Designing a minibinder against the RelE toxin of Schleiferilactobacillus

A surface that mixes nonpolar and charged side chains poses a chemical problem: a binder must cover the nonpolar groups without stripping water from charges it cannot pair. The target here, the addiction module toxin RelE from Schleiferilactobacillus, presented such a surface across a β-sheet and neighboring helices. All structures were modeled, and every verdict on binding is a prediction drawn from those models rather than a measurement.

Target sequence: MATRYQFIRSRKFQEHWSNLGLSDDEYKDLTTTLTDYFRNPPANNFGRPFPGNVIEGTGGAVKYRYAIEASNEGKSSSYRVIYLIIAKDAVYFIDVYGKHTQETLSRRDKNAIRKLSRELRQ

Starting 64-residue binder: RVETIIERITKEEKEFIKKNAKLVVEIDDFNLFKYYFIKGGLRYNAYVMRDGDQYILILKIYLN

In silico complex, binder last:
Amino acid sequence: MATRYQFIRSRKFQEHWSNLGLSDDEYKDLTTTLTDYFRNPPANNFGRPFPGNVIEGTGGAVKYRYAIEASNEGKSSSYRVIYLIIAKDAVYFIDVYGKHTQETLSRRDKNAIRKLSRELRQ
Amino acid sequence: RVETIIERITKEEKEFIKKNAKLVVEIDDFNLFKYYFIKGGLRYNAYVMRDGDQYILILKIYLN
């Protein structure tokens, strides 16, 4: 029986997703990609059951490079997705931005995420 | 032992929780509200947050 994953979006994630011109179709692609990864992690990712890199100071939030295959206008578009695993089969999307945006989580942002992680993962 | 249940709930269910449980933590950045109550001798934490127009309940049940 395959695990059914739940994905929950913060308001900031939804606002930025829309501002980047991304649609429900891309969101379904993102969630499908993550679901496939969680079910069958690549052998060469040090055995990690999740894609991306943990952001220090956040209590486990992960930065993930999400790539969209371009049709023919260029090679591809990629985005940075910040997410937190809040249960064995549930993911909370915290934020998203384009590859040319220099992501900087403020100390206040990291503290808020760490508090969220402490509440939800215990 | 902790049992966790995650469900999408109605506005009426959210208001029922708000009226019948004690608000103990609020995290504004994530529109997260943590409520506490005891029922049948067991402790419950009810976390309410939003995904667009939907309310999300994360219910943690602390078993003996």

The binder met the target through its strands and a loop. Each variant was made from the best design so far, called the parent, and compared with it. Mutations always refer to the binder.

Variant 1. R8Q and I58T altered two binder strands. R8 had hydrogen-bonded to the backbone of target F7, and I58 had rested against target L120. Upon these mutations, the complex was predicted to form far less readily. Q8 lost the hydrogen bond and only grazed target I8, while T58 still reached L120 in a shifted pose. Either the shorter donor or the more polar contact could have been responsible, and the parent was retained.

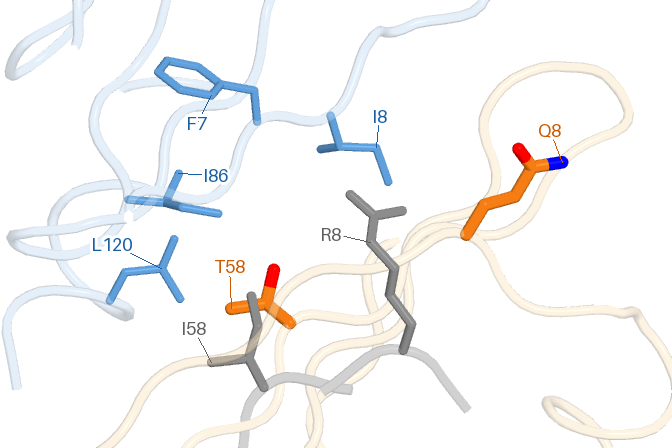
R8Q and I58T near target F7, I8, I86 and L120, with old side chains gray, new ones orange and target residues blue, as in every close-up. Throughout, dashed lines are the polar contacts of just the one model drawn; some don't hold up in repeat predictions, and the text doesn't count them.

Variant 2. K34H and M49L replaced a lysine that formed a salt bridge with target E119 and a methionine that lay against target Y92. Predicted affinity sank far below the parent's. The pose moved, L49 stayed on Y92, and H34 merely brushed target K115. Histidine is shorter than lysine and mostly uncharged, so the lost bridge was a plausible cause, although M49L may have contributed.

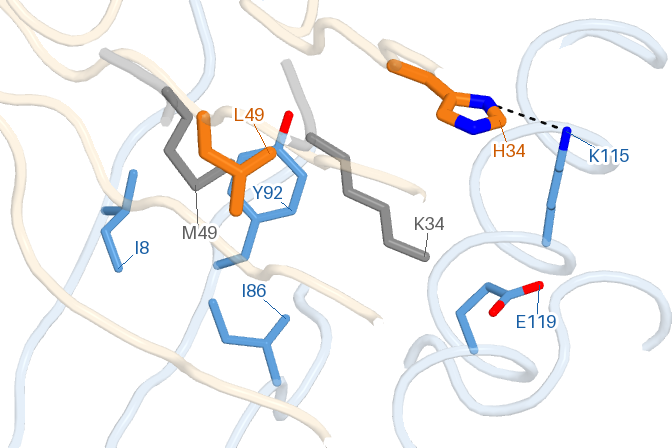
K34H and M49L with target I8, I86, Y92, K115 and E119.

Variant 3. L32G removed a side chain from the binder's third strand that had only lightly touched target L116 and L120. The mutation was predicted to make the design bind much worse. No reliable bound arrangement emerged. Such faint contacts hardly explained the loss, but glycine favors strands poorly and may have loosened the binder's own sheet.

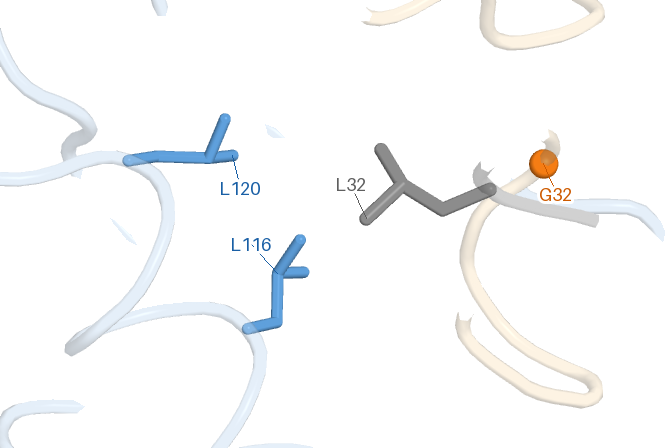
L32G beside target L116 and L120.

Variant 4. I6Y and I58W introduced two aromatic rings. I6 had contacted target Q6 and made a backbone hydrogen bond to it, while I58 had met target L120. Versus the parent, the variant bound far worse in the model. Y6 reached target Q6 and A90, and W58 spread over target I86, A87 and L120, but the hydrogen bonds from binder positions 6 and 8 disappeared. The added bulk may have pried the strand edges apart.

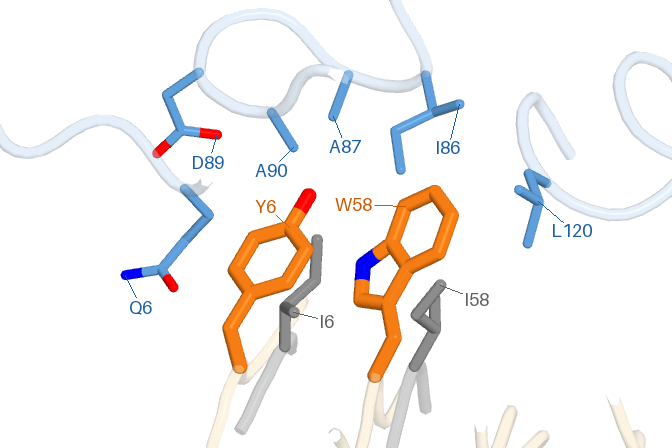
I6Y and I58W with target Q6, I86, A87, D89, A90 and L120.

Variant 5. I5L changed a residue with no consistent target contact, and I27K changed one that lay against target K115 and L116. Together they greatly impaired predicted binding. L5 likewise stayed clear of the target, and K27 only skimmed target E119. Replacing a nonpolar contact with a positive charge near K115 was the likelier cause, though it was not tested alone.

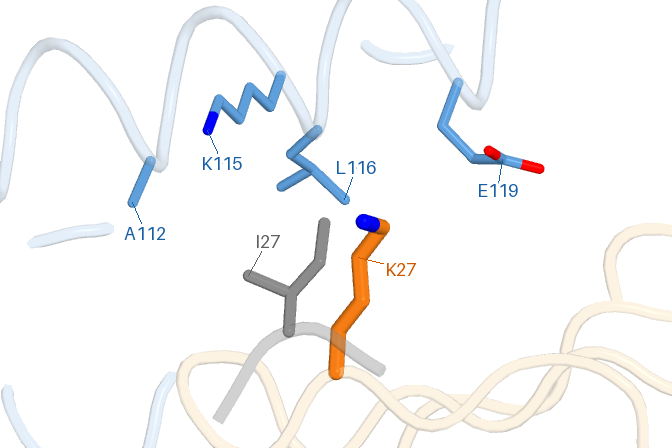
I27K with target A112, K115, L116 and E119.

Variant 6. L32V shortened the leucine that grazed target L116 and L120, and G52L added a side chain to a loop glycine that scarcely met target Q14. For predicted binding, the pair was beneficial. V32 remained in light contact with L116, while L52 settled against target R9 and Q14. Binder M49 also gained target I8, although binder I6 lost target Q6. Leucine probably helped by covering the nonpolar stretches of two long polar side chains, but the mutations were not separated. Both were carried forward in the new parent.

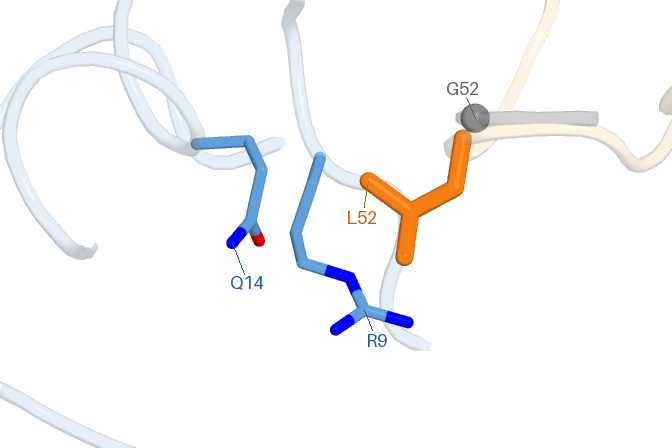
G52L beside target R9 and Q14.

Variant 7. F30V shrank a loop residue whose ring had sat among target Y92, I94, A112, I113 and L116. With this mutation, the modeled complex formed far less readily. V30 kept Y92 and L116 and made a backbone hydrogen bond to Y92, but no longer reached I94, A112 or I113. Valine was apparently too small to fill this hydrophobic pocket between sheet and helix.

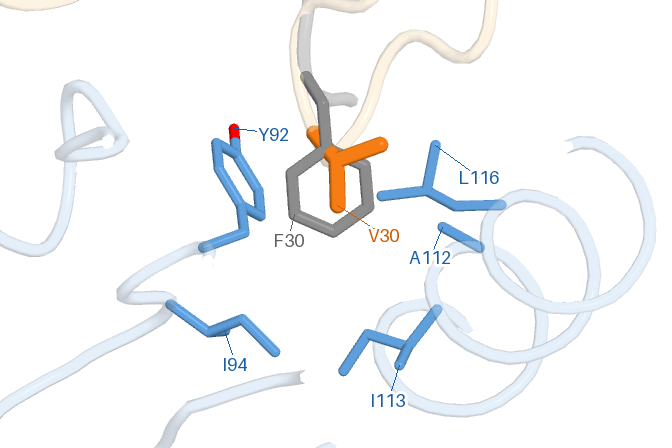
F30V among target Y92, I94, A112, I113 and L116.

Variant 8. D51M replaced an aspartate that touched target I8, hydrogen-bonded to the backbone of target R9 and formed a salt bridge with its side chain. Expected affinity fell far below the parent's. The model gave no dependable placement for the binder. Methionine has no charge and accepts hydrogen bonds poorly, so it presumably could replace neither interaction with R9.

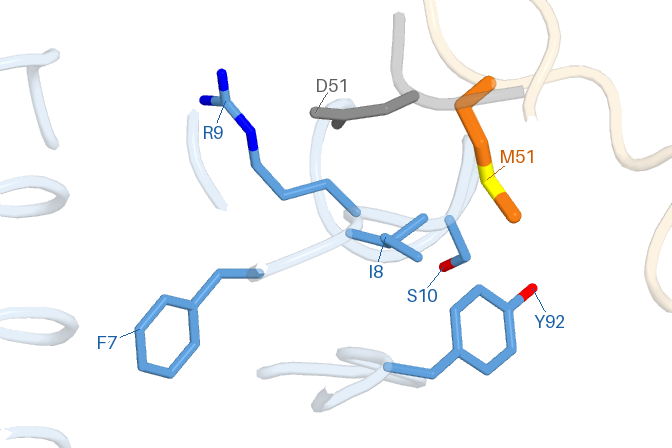
D51M with target F7, I8, R9, S10 and Y92.

Variant 9. F30M and D51E changed both the ring in the target's hydrophobic pocket and the acid paired with target R9. They were predicted to make binding much worse. E51 preserved the hydrogen bond and salt bridge, whereas M30 kept most of the pocket but lost target I113. Binder I27 also slipped off target K115 and E119. Incomplete filling of the pocket would agree with F30V, but the longer acid could also have carried a cost.

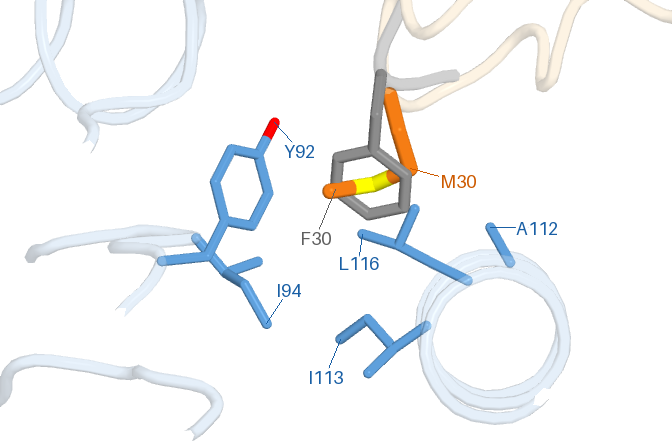
F30M among target Y92, I94, A112, I113 and L116.

Variant 10. F30Y added a hydroxyl to the ring in the pocket, and K34Y replaced the lysine paired with target E119. Relative to the parent, computed binding was far weaker. Y30 hydrogen-bonded to target D109 but lost target L116, and Y34 made no lasting target contact. The hydroxyl may have drawn the ring from its best position, although the missing salt bridge offered an equally reasonable explanation.

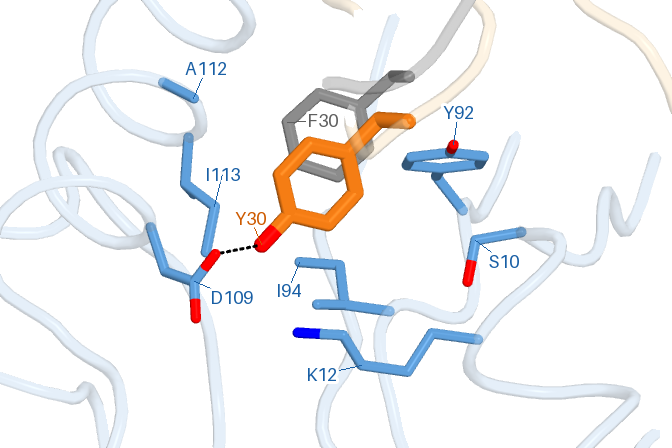
F30Y with target S10, K12, Y92, I94, D109, A112 and I113.

Variant 11. M49I altered a strand residue that, in this parent, touched target I8, Y92 and L120. The mutation impaired predicted binding. I49 kept I8 and Y92 but not L120, and binder Y47 lost its side-chain hydrogen bond to target E119. As the earlier variant containing M49L also suggested, a long, unbranched side chain may have fitted this space better than a branched one.

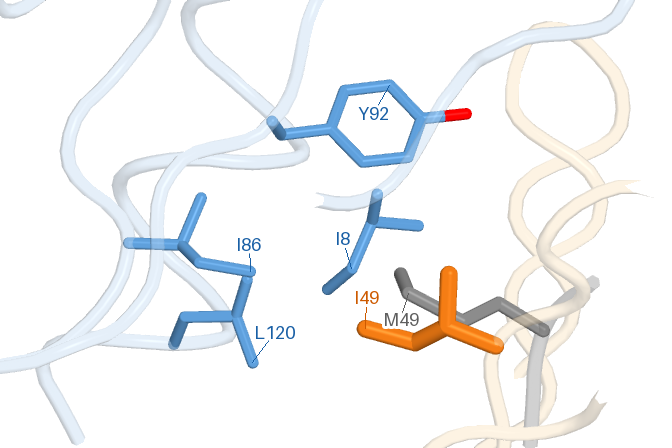
M49I with target I8, I86, Y92 and L120.

Variant 12. E26K reversed a charge at the fringe of target K115. D29N neutralized a loop residue that touched target A112 and formed a salt bridge with target R108, but also lay near the like charge of target D109. For predicted binding, the pair was roughly neutral. K26 stayed peripheral, and N29 kept A112 while shedding both attraction and repulsion, which may have canceled. The parent was kept.

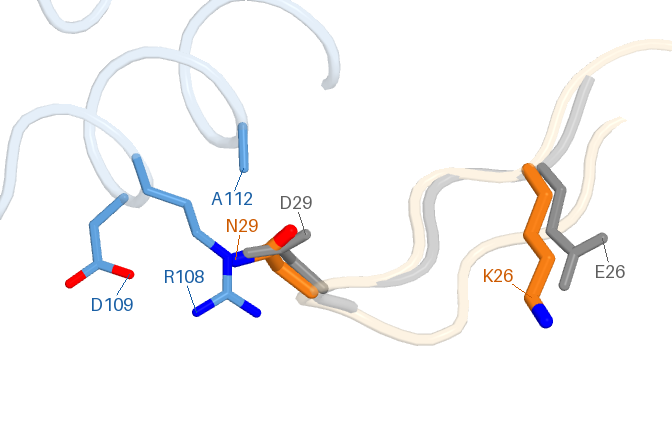
E26K and D29N with target R108, D109 and A112.

Variant 13. L52F enlarged the loop leucine that lay against target R9 and Q14. Upon this mutation, the complex was expected to form less readily. F52 kept both contacts and added a backbone hydrogen bond to Q14. The contacts therefore did not explain the decline.

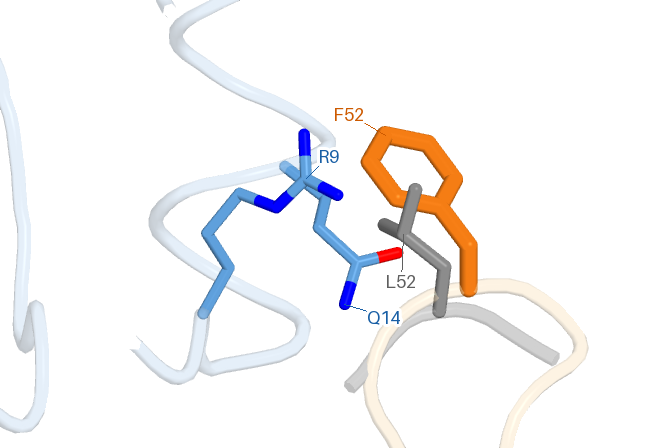
L52F beside target R9 and Q14.

Variant 14. Y47K replaced a tyrosine that lay against target E119 and L120 and hydrogen-bonded to the side chain and backbone of E119. Modeled affinity dropped below the parent's. K47 touched L120 and hydrogen-bonded to the backbone of target L120 and Q122, but formed no salt bridge with E119. The new bonds seemingly failed to compensate for the missing ring.

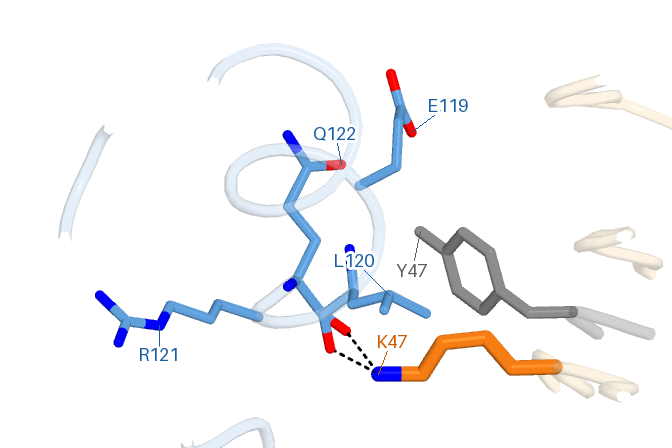
Y47K with target E119, L120, R121 and Q122.

Variant 15. N31T changed a residue that only brushed target R11, and D51Y replaced the aspartate bound to target R9. The pair was predicted to make the design bind far worse. No trustworthy pose was found. The resemblance to D51M pointed to loss of the carboxylate, although an effect of N31T could not be excluded.

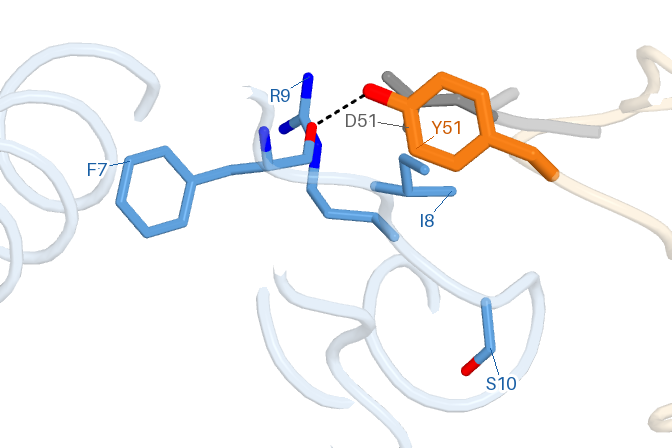
D51Y with target F7, I8, R9 and S10.

Variant 16. K34R exchanged the lysine that touched and paired with target E119 for another base. Versus the parent, the variant was predicted to bind about equally well. R34 maintained the salt bridge, unlike histidine and tyrosine before it, suggesting that a long, positive side chain was what mattered. The parent kept its lysine.

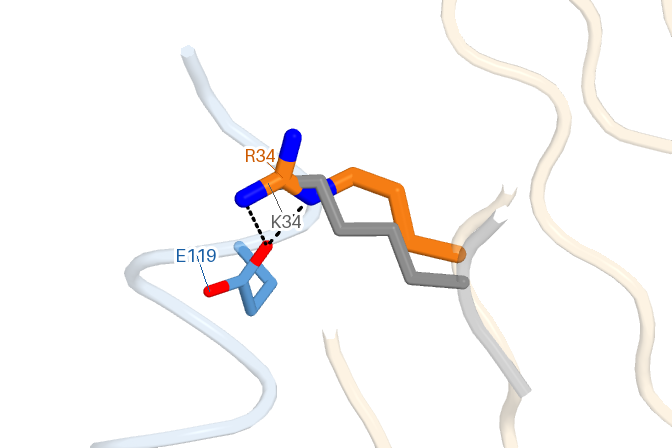
K34R beside target E119.

Variant 17. E26I changed the peripheral glutamate near target K115, and Y47N changed the tyrosine over target E119 and L120. The combination severely impaired predicted binding. The binder could not be placed with confidence. Since position 26 had tolerated lysine alongside D29N, loss of the ring at 47 was the stronger suspect, but neither mutation was isolated.

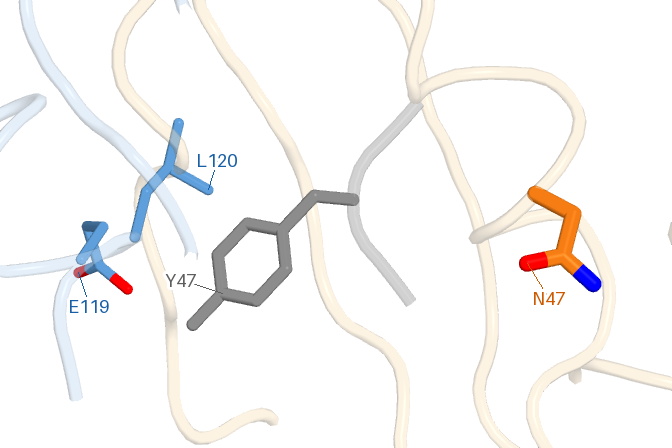
Y47N near target E119 and L120, with the variant laid onto the parent's pose.

Variant 18. Y47F removed only the hydroxyl from the tyrosine that covered target E119 and L120 and hydrogen-bonded to E119. For predicted binding, the mutation was beneficial. F47 kept both packing contacts without the hydrogen bonds. Binder K34 gained a hydrogen bond to target Q122, and binder M49 reached target I86. Taken with the lysine and asparagine variants, this implied that the ring was the useful part, and that the hydroxyl's bonds did not repay the cost of shedding water. The mutation was kept.

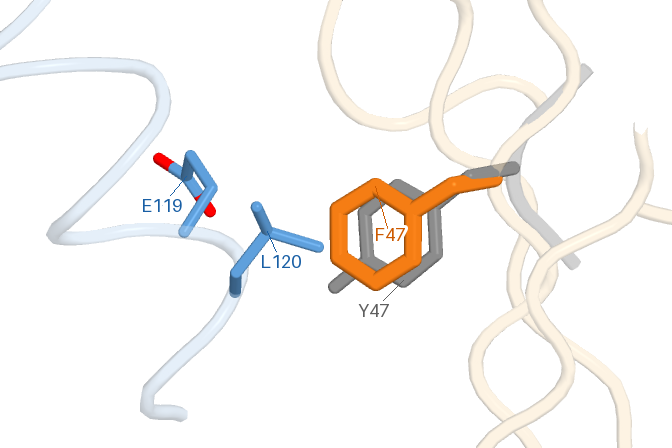
Y47F beside target E119 and L120.

The best design overall thus carried L32V, G52L and Y47F. It was predicted to bind far better than the starting design, through a confidently modeled interface.

Final binder: RVETIIERITKEEKEFIKKNAKLVVEIDDFNVFKYYFIKGGLRYNAFVMRDLDQYILILKIYLN

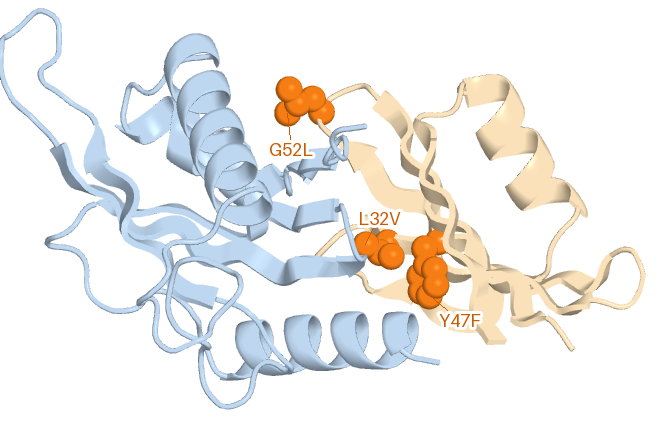
The final complex, with the target pale blue, the binder pale orange and side chains that differ from the start as orange spheres.

The predictions favored a hydrophobic center flanked by paired charges. At the center, phenylalanine at binder position 30 filled the pocket of target Y92, I94, A112, I113 and L116, and methionine at 49 lay across target I8, I86 and Y92. Phenylalanine at 47 covered target E119 and L120. On the flanks, the models favored aspartate at 51 for target R9, and lysine or arginine at 34 for target E119. Leucine at 52, against target R9 and Q14, was favored in combination with valine at 32. Support for binder I6, R8, I27 and I58 was less direct, since each was changed only in a double mutant, and the charges at 26 and 29 appeared negotiable.

The predictions argued against smaller side chains at 30, branching at 49, glycine at 32, a ring at 52, and the loss of either the ring at 47 or the charges at 34 and 51. Extra hydrogen bonds and added bulk were unreliable guides. The models preferred closely fitting nonpolar side chains, with charges placed where the target offered an opposite partner.